# Shaping a minibinder against a Vsr endonuclease

The target is a very short patch repair (Vsr) endonuclease from Alphaproteobacteria, a type of enzyme that nicks DNA at T:G mismatches.

Target sequence: MRRRTDVFSPEKRSEVMRAVKSANTGPEIALRRALCARGLRYRLHGALPGRPDLVFARARSVIFVHGCFWHGHDCPRGRRLPKANAAYWRAKIARNRARDRKALVDLNRLGWRALVLWECELKAIDRAARKAAAWLSRGAT

The starting binder, 83 residues long: MPFDLDSFSNESLEEILAFVEALEEGAGDEEFIVDAARDLRNDPEFRGMPPELAQLMQEVLEAFLNGEDLEDFIAEIRERISQ

The two are predicted to dock like this:
């Protein structure tokens, strides 16, 4: 019998902890490496509305990498709201989404283009990098 | 533990409690737990939280994943909220 709320076996807990540690180095860094391999140069964490994850100054373009749960992505992961305290979670996600929308509007008013990449999309990192590269090319005029 | 719970508002304490309850409800959903940890650890300010609250939530998540007993911590939070 487990001694508290942990429902993972010791072996499964080790696997999940390793995955958690990879997430700290993981998909965003992999995306950055894939973009760099394609010759795309960026700055990290610009002082722009919403504090974008990647800033492409020459193209006046930014990329956000959003967590699906915290930013309320319309996908299976993002639609999975906790049943406990559901009103709290709906309100919290709604505030995050409103903040995200305001940041995109503010960026547009400053002449910047923005792309959102969701963490579920980063499971296919090469596809995500191609999508970003194509999007950046369309804005380069 | 490392945080002075008296320094958090009842609203912040309710957020921690709601987070713990979501972890228990989502236990066994590896992708949910990994995504939550990544968001909290990498860019807490972009997730709409004050840094100190995000730090506490990160430590709660890590304690949960390490198999630490959170019952006394949860009881302490509930007691403070009810006062």
């Amino acid at each position: 019998m487990r001694r508290r709320t942990d429902v993972f076996s010791p072996e499964k807990r080790s696997e999940v902890m390793r995955a958690v540690k990879s997430a700290n180095t993981g998909p965003e860094i992999a995306l950055r490496r894939a973009l760099c391999a394609r010759g795309l140069r960026y700055r990290l964490h610009g002082a722009l509305p919403g504090r974008p994850d990647l800033v492409f100054a020459r193209a006046r373009s930014v990329i956000f990498v959003h967590g699906c749960f915290w930013h309320g992505h319309d996908c299976p992961r993002g639609r999975r709201l906790p049943k406990a305290n559901a009103a709290y979670w709906r309100a919290k996600i709604a505030r995050n989404r409103a903040r995200d929308r305001k940041a995109l509007v503010d960026l547009n008013r400053l002449g910047w283009r923005a792309l959102v990449l969701w963490e579920c999309e980063l499971k296919a990192i090469d596809r995500a990098a191609r999508k970003a590269a194509a999007w950046l090319s369309r804005g380069a005029t | 533990m490392p945080f002075d719970l008296d320094s958090f508002s009842n609203e912040s304490l309710e957020e921690i409690l709601a987070f713990v309850e979501a972890l228990e409800e989502g236990a066994g959903d590896e992708e949910f737990i990994v995504d939550a940890a990544r968001d909290l650890r990498n860019d807490p300010e972009f997730r709409g939280m004050p840094p100190e609250l995000a730090q506490l939530m990160q430590e709660v998540l890590e304690a949960f994943l390490n198999g630490e007993d959170l019952e006394d911590f949860i009881a302490e939070i509930r007691e403070r909220i009810s006062q």

The site combines an N-terminal stretch of the target (F8, M17, V20), an aromatic pair (F69, W70) and a region running from R80 to W89, with many basic side chains around them. Nothing here was made or tested; all structures and binding effects are predictions. Each variant is compared with its parent, the best design so far.

## The central helix and its neighbors

The first variant combines D35R and E45K. Binder D35, in helix 2, forms a salt bridge with target R77 but lies near the like-charged E119; binder E45 has no steady contact. The pair is a predicted loss, and no reliable pose emerges. Two charge reversals may be unwelcome beside so basic a surface.

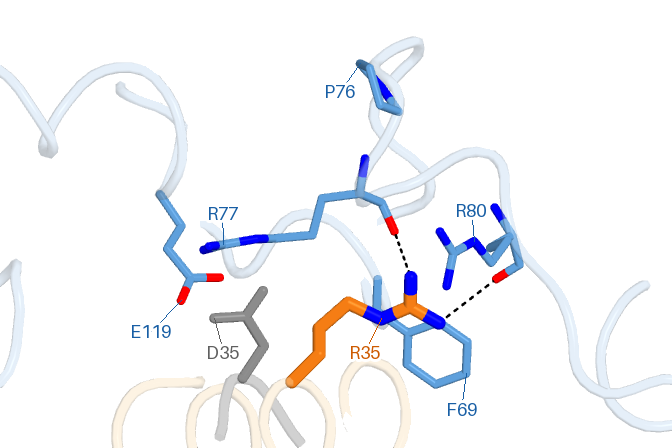
D35R near target F69, R77, R80 and E119, with the old side chain gray, the new one orange and target residues blue. The close-ups each come from a single predicted structure, whose polar contacts are dashed; the text counts only contacts that most of the models share.

D35M alone puts a neutral side chain in place of that aspartate. The calculation disfavors it, and the complex is again uncertain. In this parent, the bridge to target R77 may be worth more than relief from repulsion.

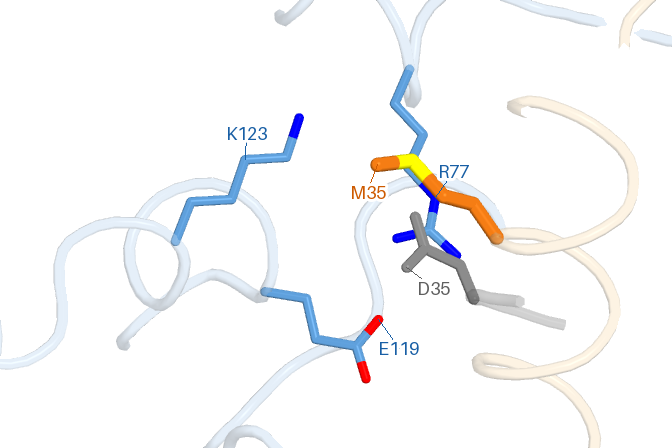
D35M beside target R77, E119 and K123.

Next come F32L, at a ring resting on target F69, and E45V, at the noncontacting loop position. This variant is inferior by the score and cannot be placed with confidence. Lost aromatic packing is plausible, though the substitutions are not separated.

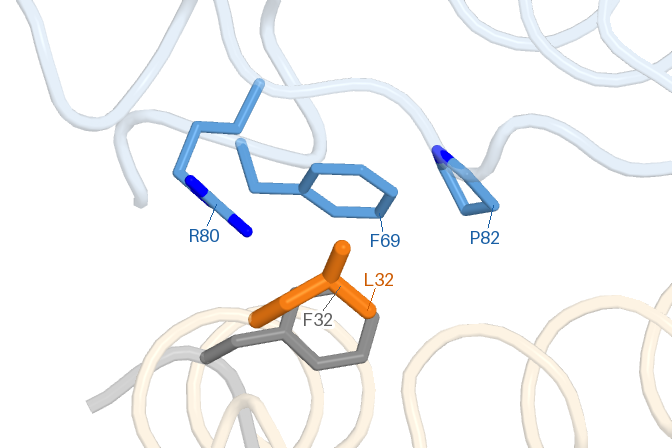
F32L with target F69, R80 and P82.

E30F replaces the salt-bridge partner of target K12, while N42T alters a loop residue without steady contacts. By the model, binding becomes less likely. The pose is unresolved, so the missing charge pair is only a suspect.

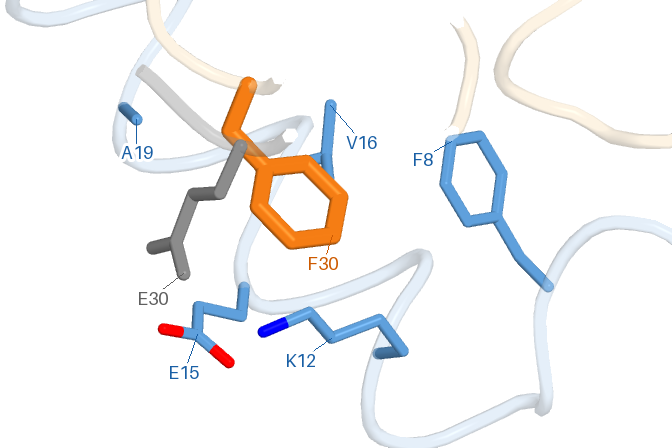
E30F among target F8, K12, E15 and V16.

In helix 1, E25Q changes a glutamate that lies against target P82 and K83 and hydrogen-bonds to the backbone of K83 and A84. A predicted loss follows, with no dependable pose. Glutamine is nearly the same size, which suggests that the charge matters: a carboxylate is a strong acceptor for backbone NH groups.

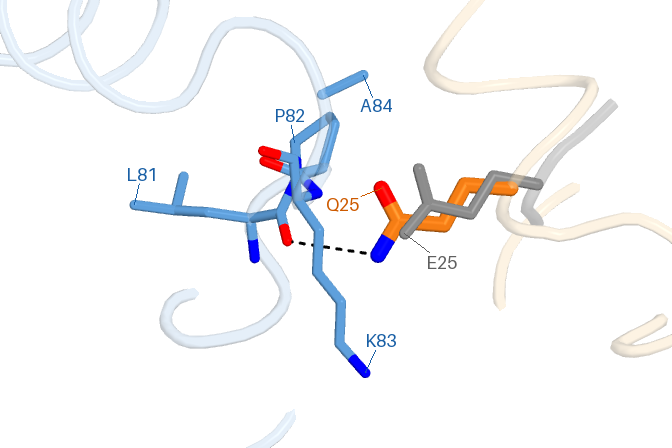
E25Q beside target L81, P82, K83 and A84.

V34L lengthens a helix 2 side chain that only grazes target V16. The calculation favors it, and it becomes the parent. Leucine reaches target A19 and the binder shifts, bringing its F46 onto target R99 and its Q58 into a hydrogen bond with the backbone of target V20. The added nonpolar reach probably seats the helix better.

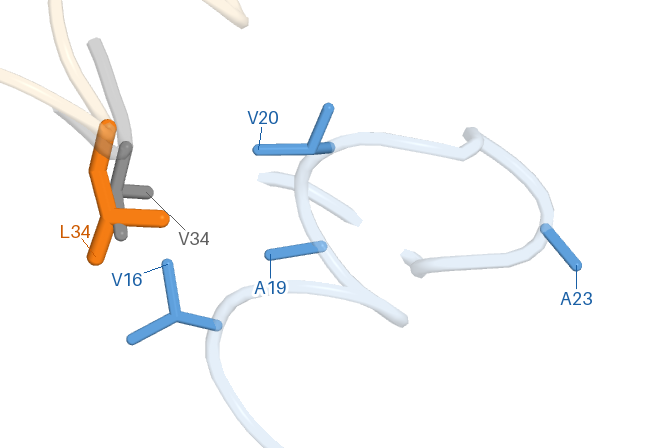
V34L facing target V16, A19, V20 and A23.

## The connecting loop and the charged contacts

F46L and G48A both fall in the loop after helix 2, where binder F46 packs against target G50, R99 and A103, and binder G48 brushes R99. The variant is inferior by the score. Neither new residue holds a contact, and new salt bridges from binder D43 and E45 to target K92 apparently do not compensate.

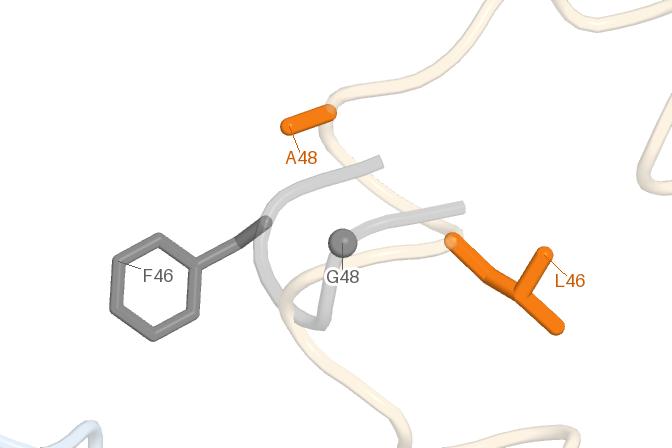
F46L and G48A, with the old binder laid onto the new pose and no target residue near enough to draw.

F46Y adds a hydroxyl to the same ring, and E62K reverses a helix 3 charge lying against target M17 and K21. The model finds this pair less likely to bind and offers no trustworthy pose. Lysine beside target K21 could be repulsive, or the hydroxyl may fit poorly.

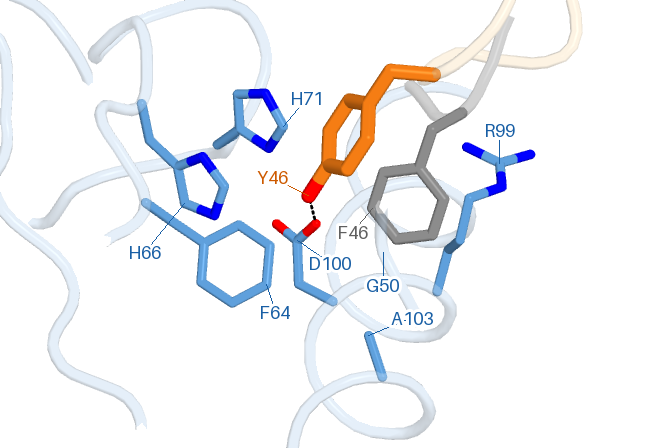
F46Y with target G50, H66, R99 and A103.

E15I and E30R remove two acids. Binder E15 contacts target Y88 and pairs with K92; binder E30 touches target F8 and V16 and pairs with K12, close to the target's own E15. The result is a predicted loss. Arginine does bridge to target E15, but isoleucine scarcely reaches Y88, and binder F46 loses target G50 and R99 as the pose moves. One new charge pair seems a poor trade for two.

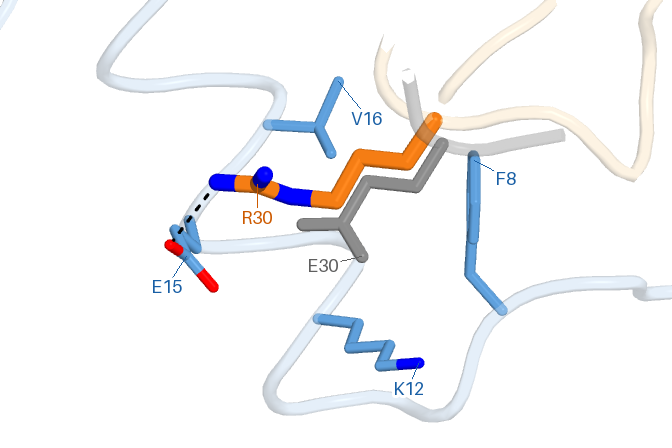
R30 replacing E30 near target F8, K12, E15 and V16.

D35M returns on the L34 parent, where the aspartate hydrogen-bonds to the backbone of target C68 and F69, still near E119. It is disfavored by the calculation. Methionine packs against target C68, F69 and R77, but perhaps not well enough to repay those bonds. The binder's F46–R99 and Q58–V20 contacts with the target also disappear.

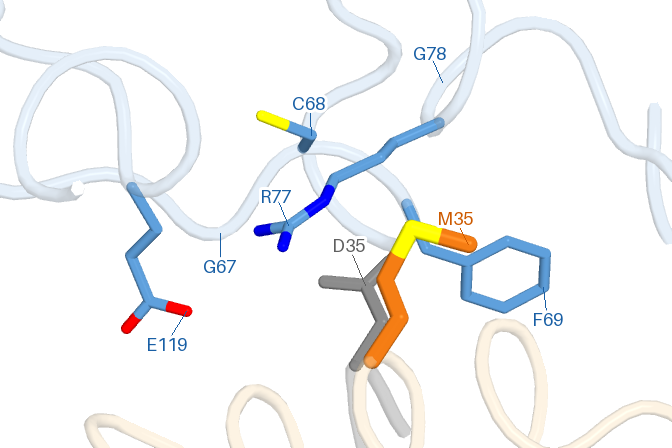
D35M with target C68, F69, R77 and E119.

E31K reverses a charge that bridges target R77 and K123, and D39E extends a residue lying on target W70. Together they are inferior by the score. Binder E39 gains a hydrogen bond to target H71, but K31 merely lies against R77. Losing both bridges is the likelier cause.

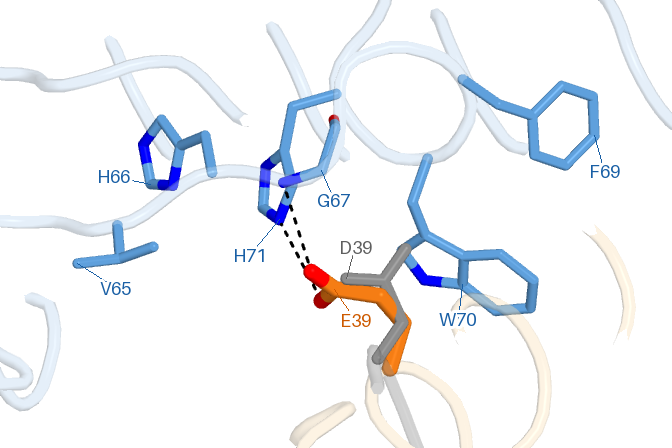
D39E near target F69, W70 and H71.

## The flanking helices

E25I puts a branched hydrocarbon where glutamate contacts target P82 and bonds to the K83 backbone. The predicted loss is large, leaving no credible pose. Isoleucine cannot accept a hydrogen bond, so this result, like that with glutamine, points to a need for the carboxylate.

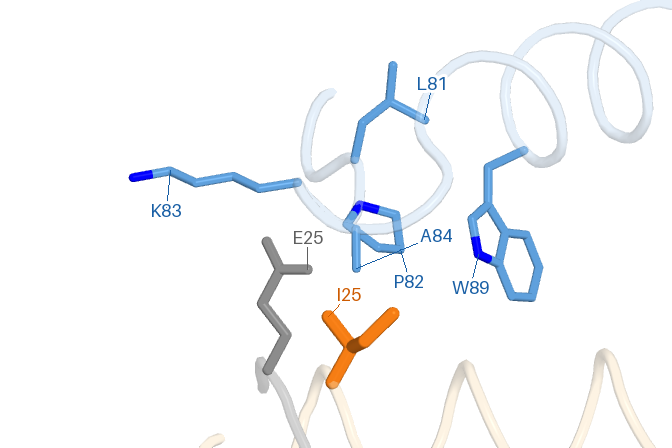
E25I beside target P82, K83, A84 and W89.

F46L now accompanies L65Y. Binder F46 is the loop's contact with target G50, R99 and A103, while binder L65, in helix 3, rests on target V16, M17 and V20. By the model, this variant is far less likely to bind, and its placement is uncertain. Tyrosine may crowd the patch, though the loop substitution could contribute.

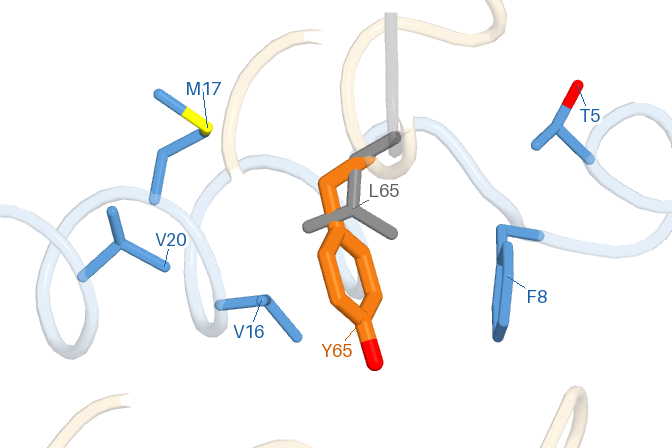
L65Y among target F8, V16, M17 and V20.

G26F adds a ring in helix 1, where glycine has no steady target contact. It brings a predicted gain and is carried forward. Phenylalanine settles against target R80, L81 and P82, probably covering surface that was unused, with no other contact changes.

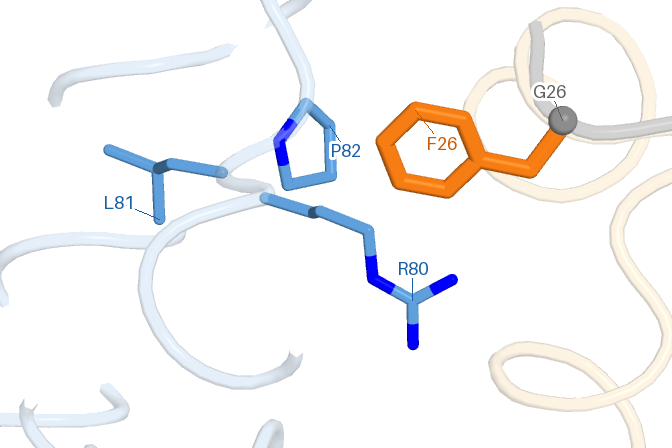
G26F beside target R80, L81 and P82.

A27S adds a hydroxyl to the adjacent loop residue, which just touches target V7. The score is essentially unchanged, so the parent stays. Serine only skims target R3 and V7, suggesting that this position contributes little.

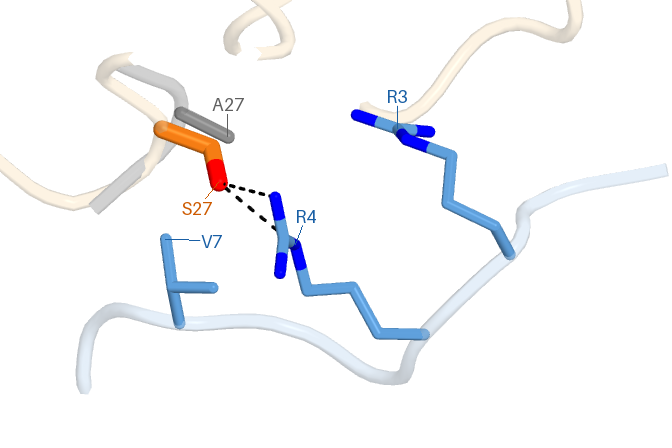
A27S near target R3, R4 and V7.

Q58T and L65P alter helix 3, where the glutamine bonds to the backbone of target V20 and the leucine covers V16, M17 and V20. The calculation disfavors the pair. Threonine loses the hydrogen bond, and proline trades the nonpolar patch for target R13. Proline may also distort the helix.

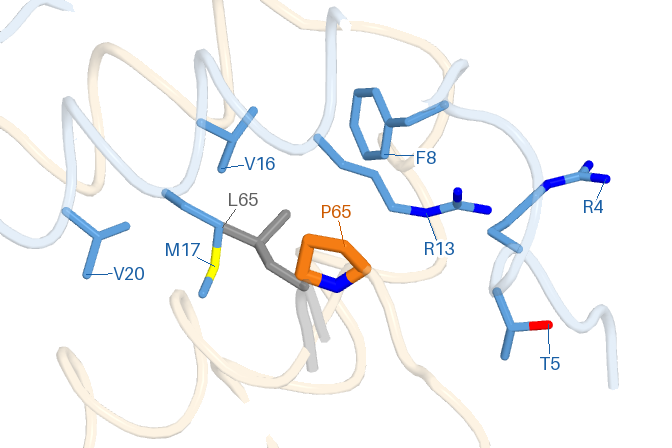
L65P with target R13, V16, M17 and V20.

## The aromatic pair and the nonpolar patch

D39Y changes the aspartate on target W70, and L65V shortens the leucine on that same V16, M17 and V20 patch. This variant is superior by the score and becomes the parent. Tyrosine keeps the W70 contact and hydrogen-bonds to target N96. Valine retains target V16 and M17, and its backbone bonds to R13. Either substitution could account for the improvement.

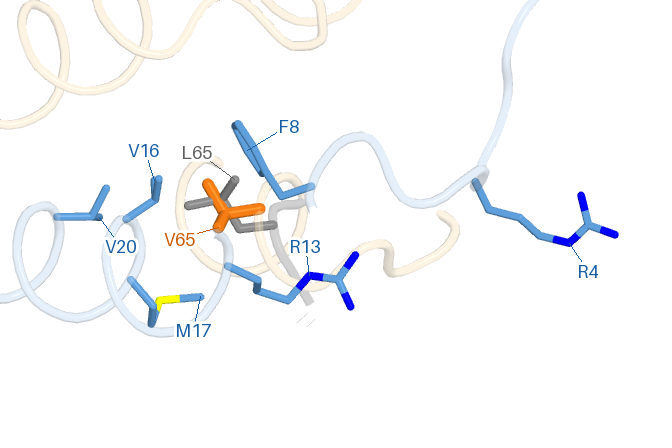
L65V among target R13, V16, M17 and V20.

I16L, at a helix 1 position with no steady contact, is paired with D35M. Here binder D35 touches target G67 and W70 and bonds to the C68 and F69 backbone, still close to E119. The model rates the pair more likely to bind, and both are kept. Binder L16 remains out of contact, while M35 packs across target G67 through W70 and R77. Binder D29 also gains a salt bridge to target R77, and binder R41 a bond to the target's V20 backbone. Since D35M alone lost twice, its fit may depend on L16 or the intervening substitutions; these variants cannot say which.

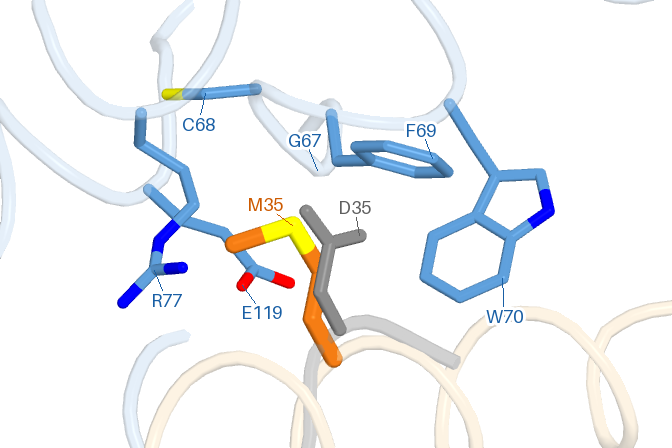
D35M with target G67, C68, F69, W70 and R77.

## What the site asks of a binder

The best design carries I16L, G26F, V34L, D35M, D39Y and L65V. It is far superior to the start by the score, with a confidently predicted interface.

Final sequence: MPFDLDSFSNESLEELLAFVEALEEFAGDEEFILMAARYLRNDPEFRGMPPELAQLMQEVLEAFVNGEDLEDFIAEIRERISQ

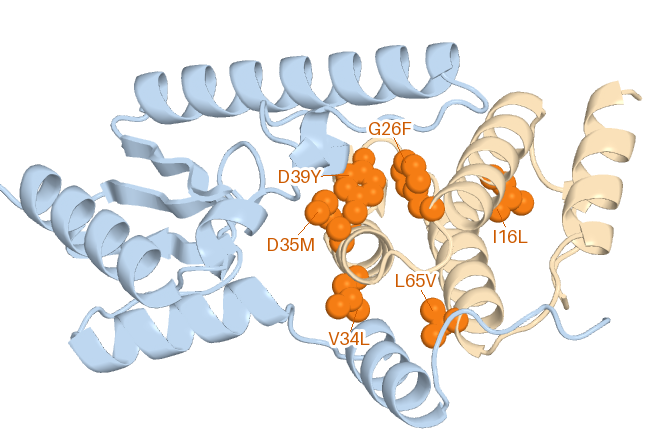
The final complex, with the target pale blue, the binder pale orange and side chains that differ from the start as orange spheres.

The predictions favor nonpolar packing bordered by acids. The clearest evidence, from single substitutions, supports binder L34 against target A19 and V20, binder F26 against target R80 and P82, and binder E25 at the target's K83–A84 backbone.

Combined substitutions give weaker support for keeping binder E15, E30 and E31 opposite target K92, K12 and R77/K123, respectively. The same caution applies to aromatics at binder positions 32, 39 and 46, facing target F69, W70 and the G50 loop, and to a modest aliphatic residue at binder 65 on target V16 and M17. Methionine at binder 35 is favored only in the final setting.

The modeled results argue against neutralizing binder E25, turning interface acids into bases, shrinking the contacting phenylalanines, or placing tyrosine or proline at binder 65.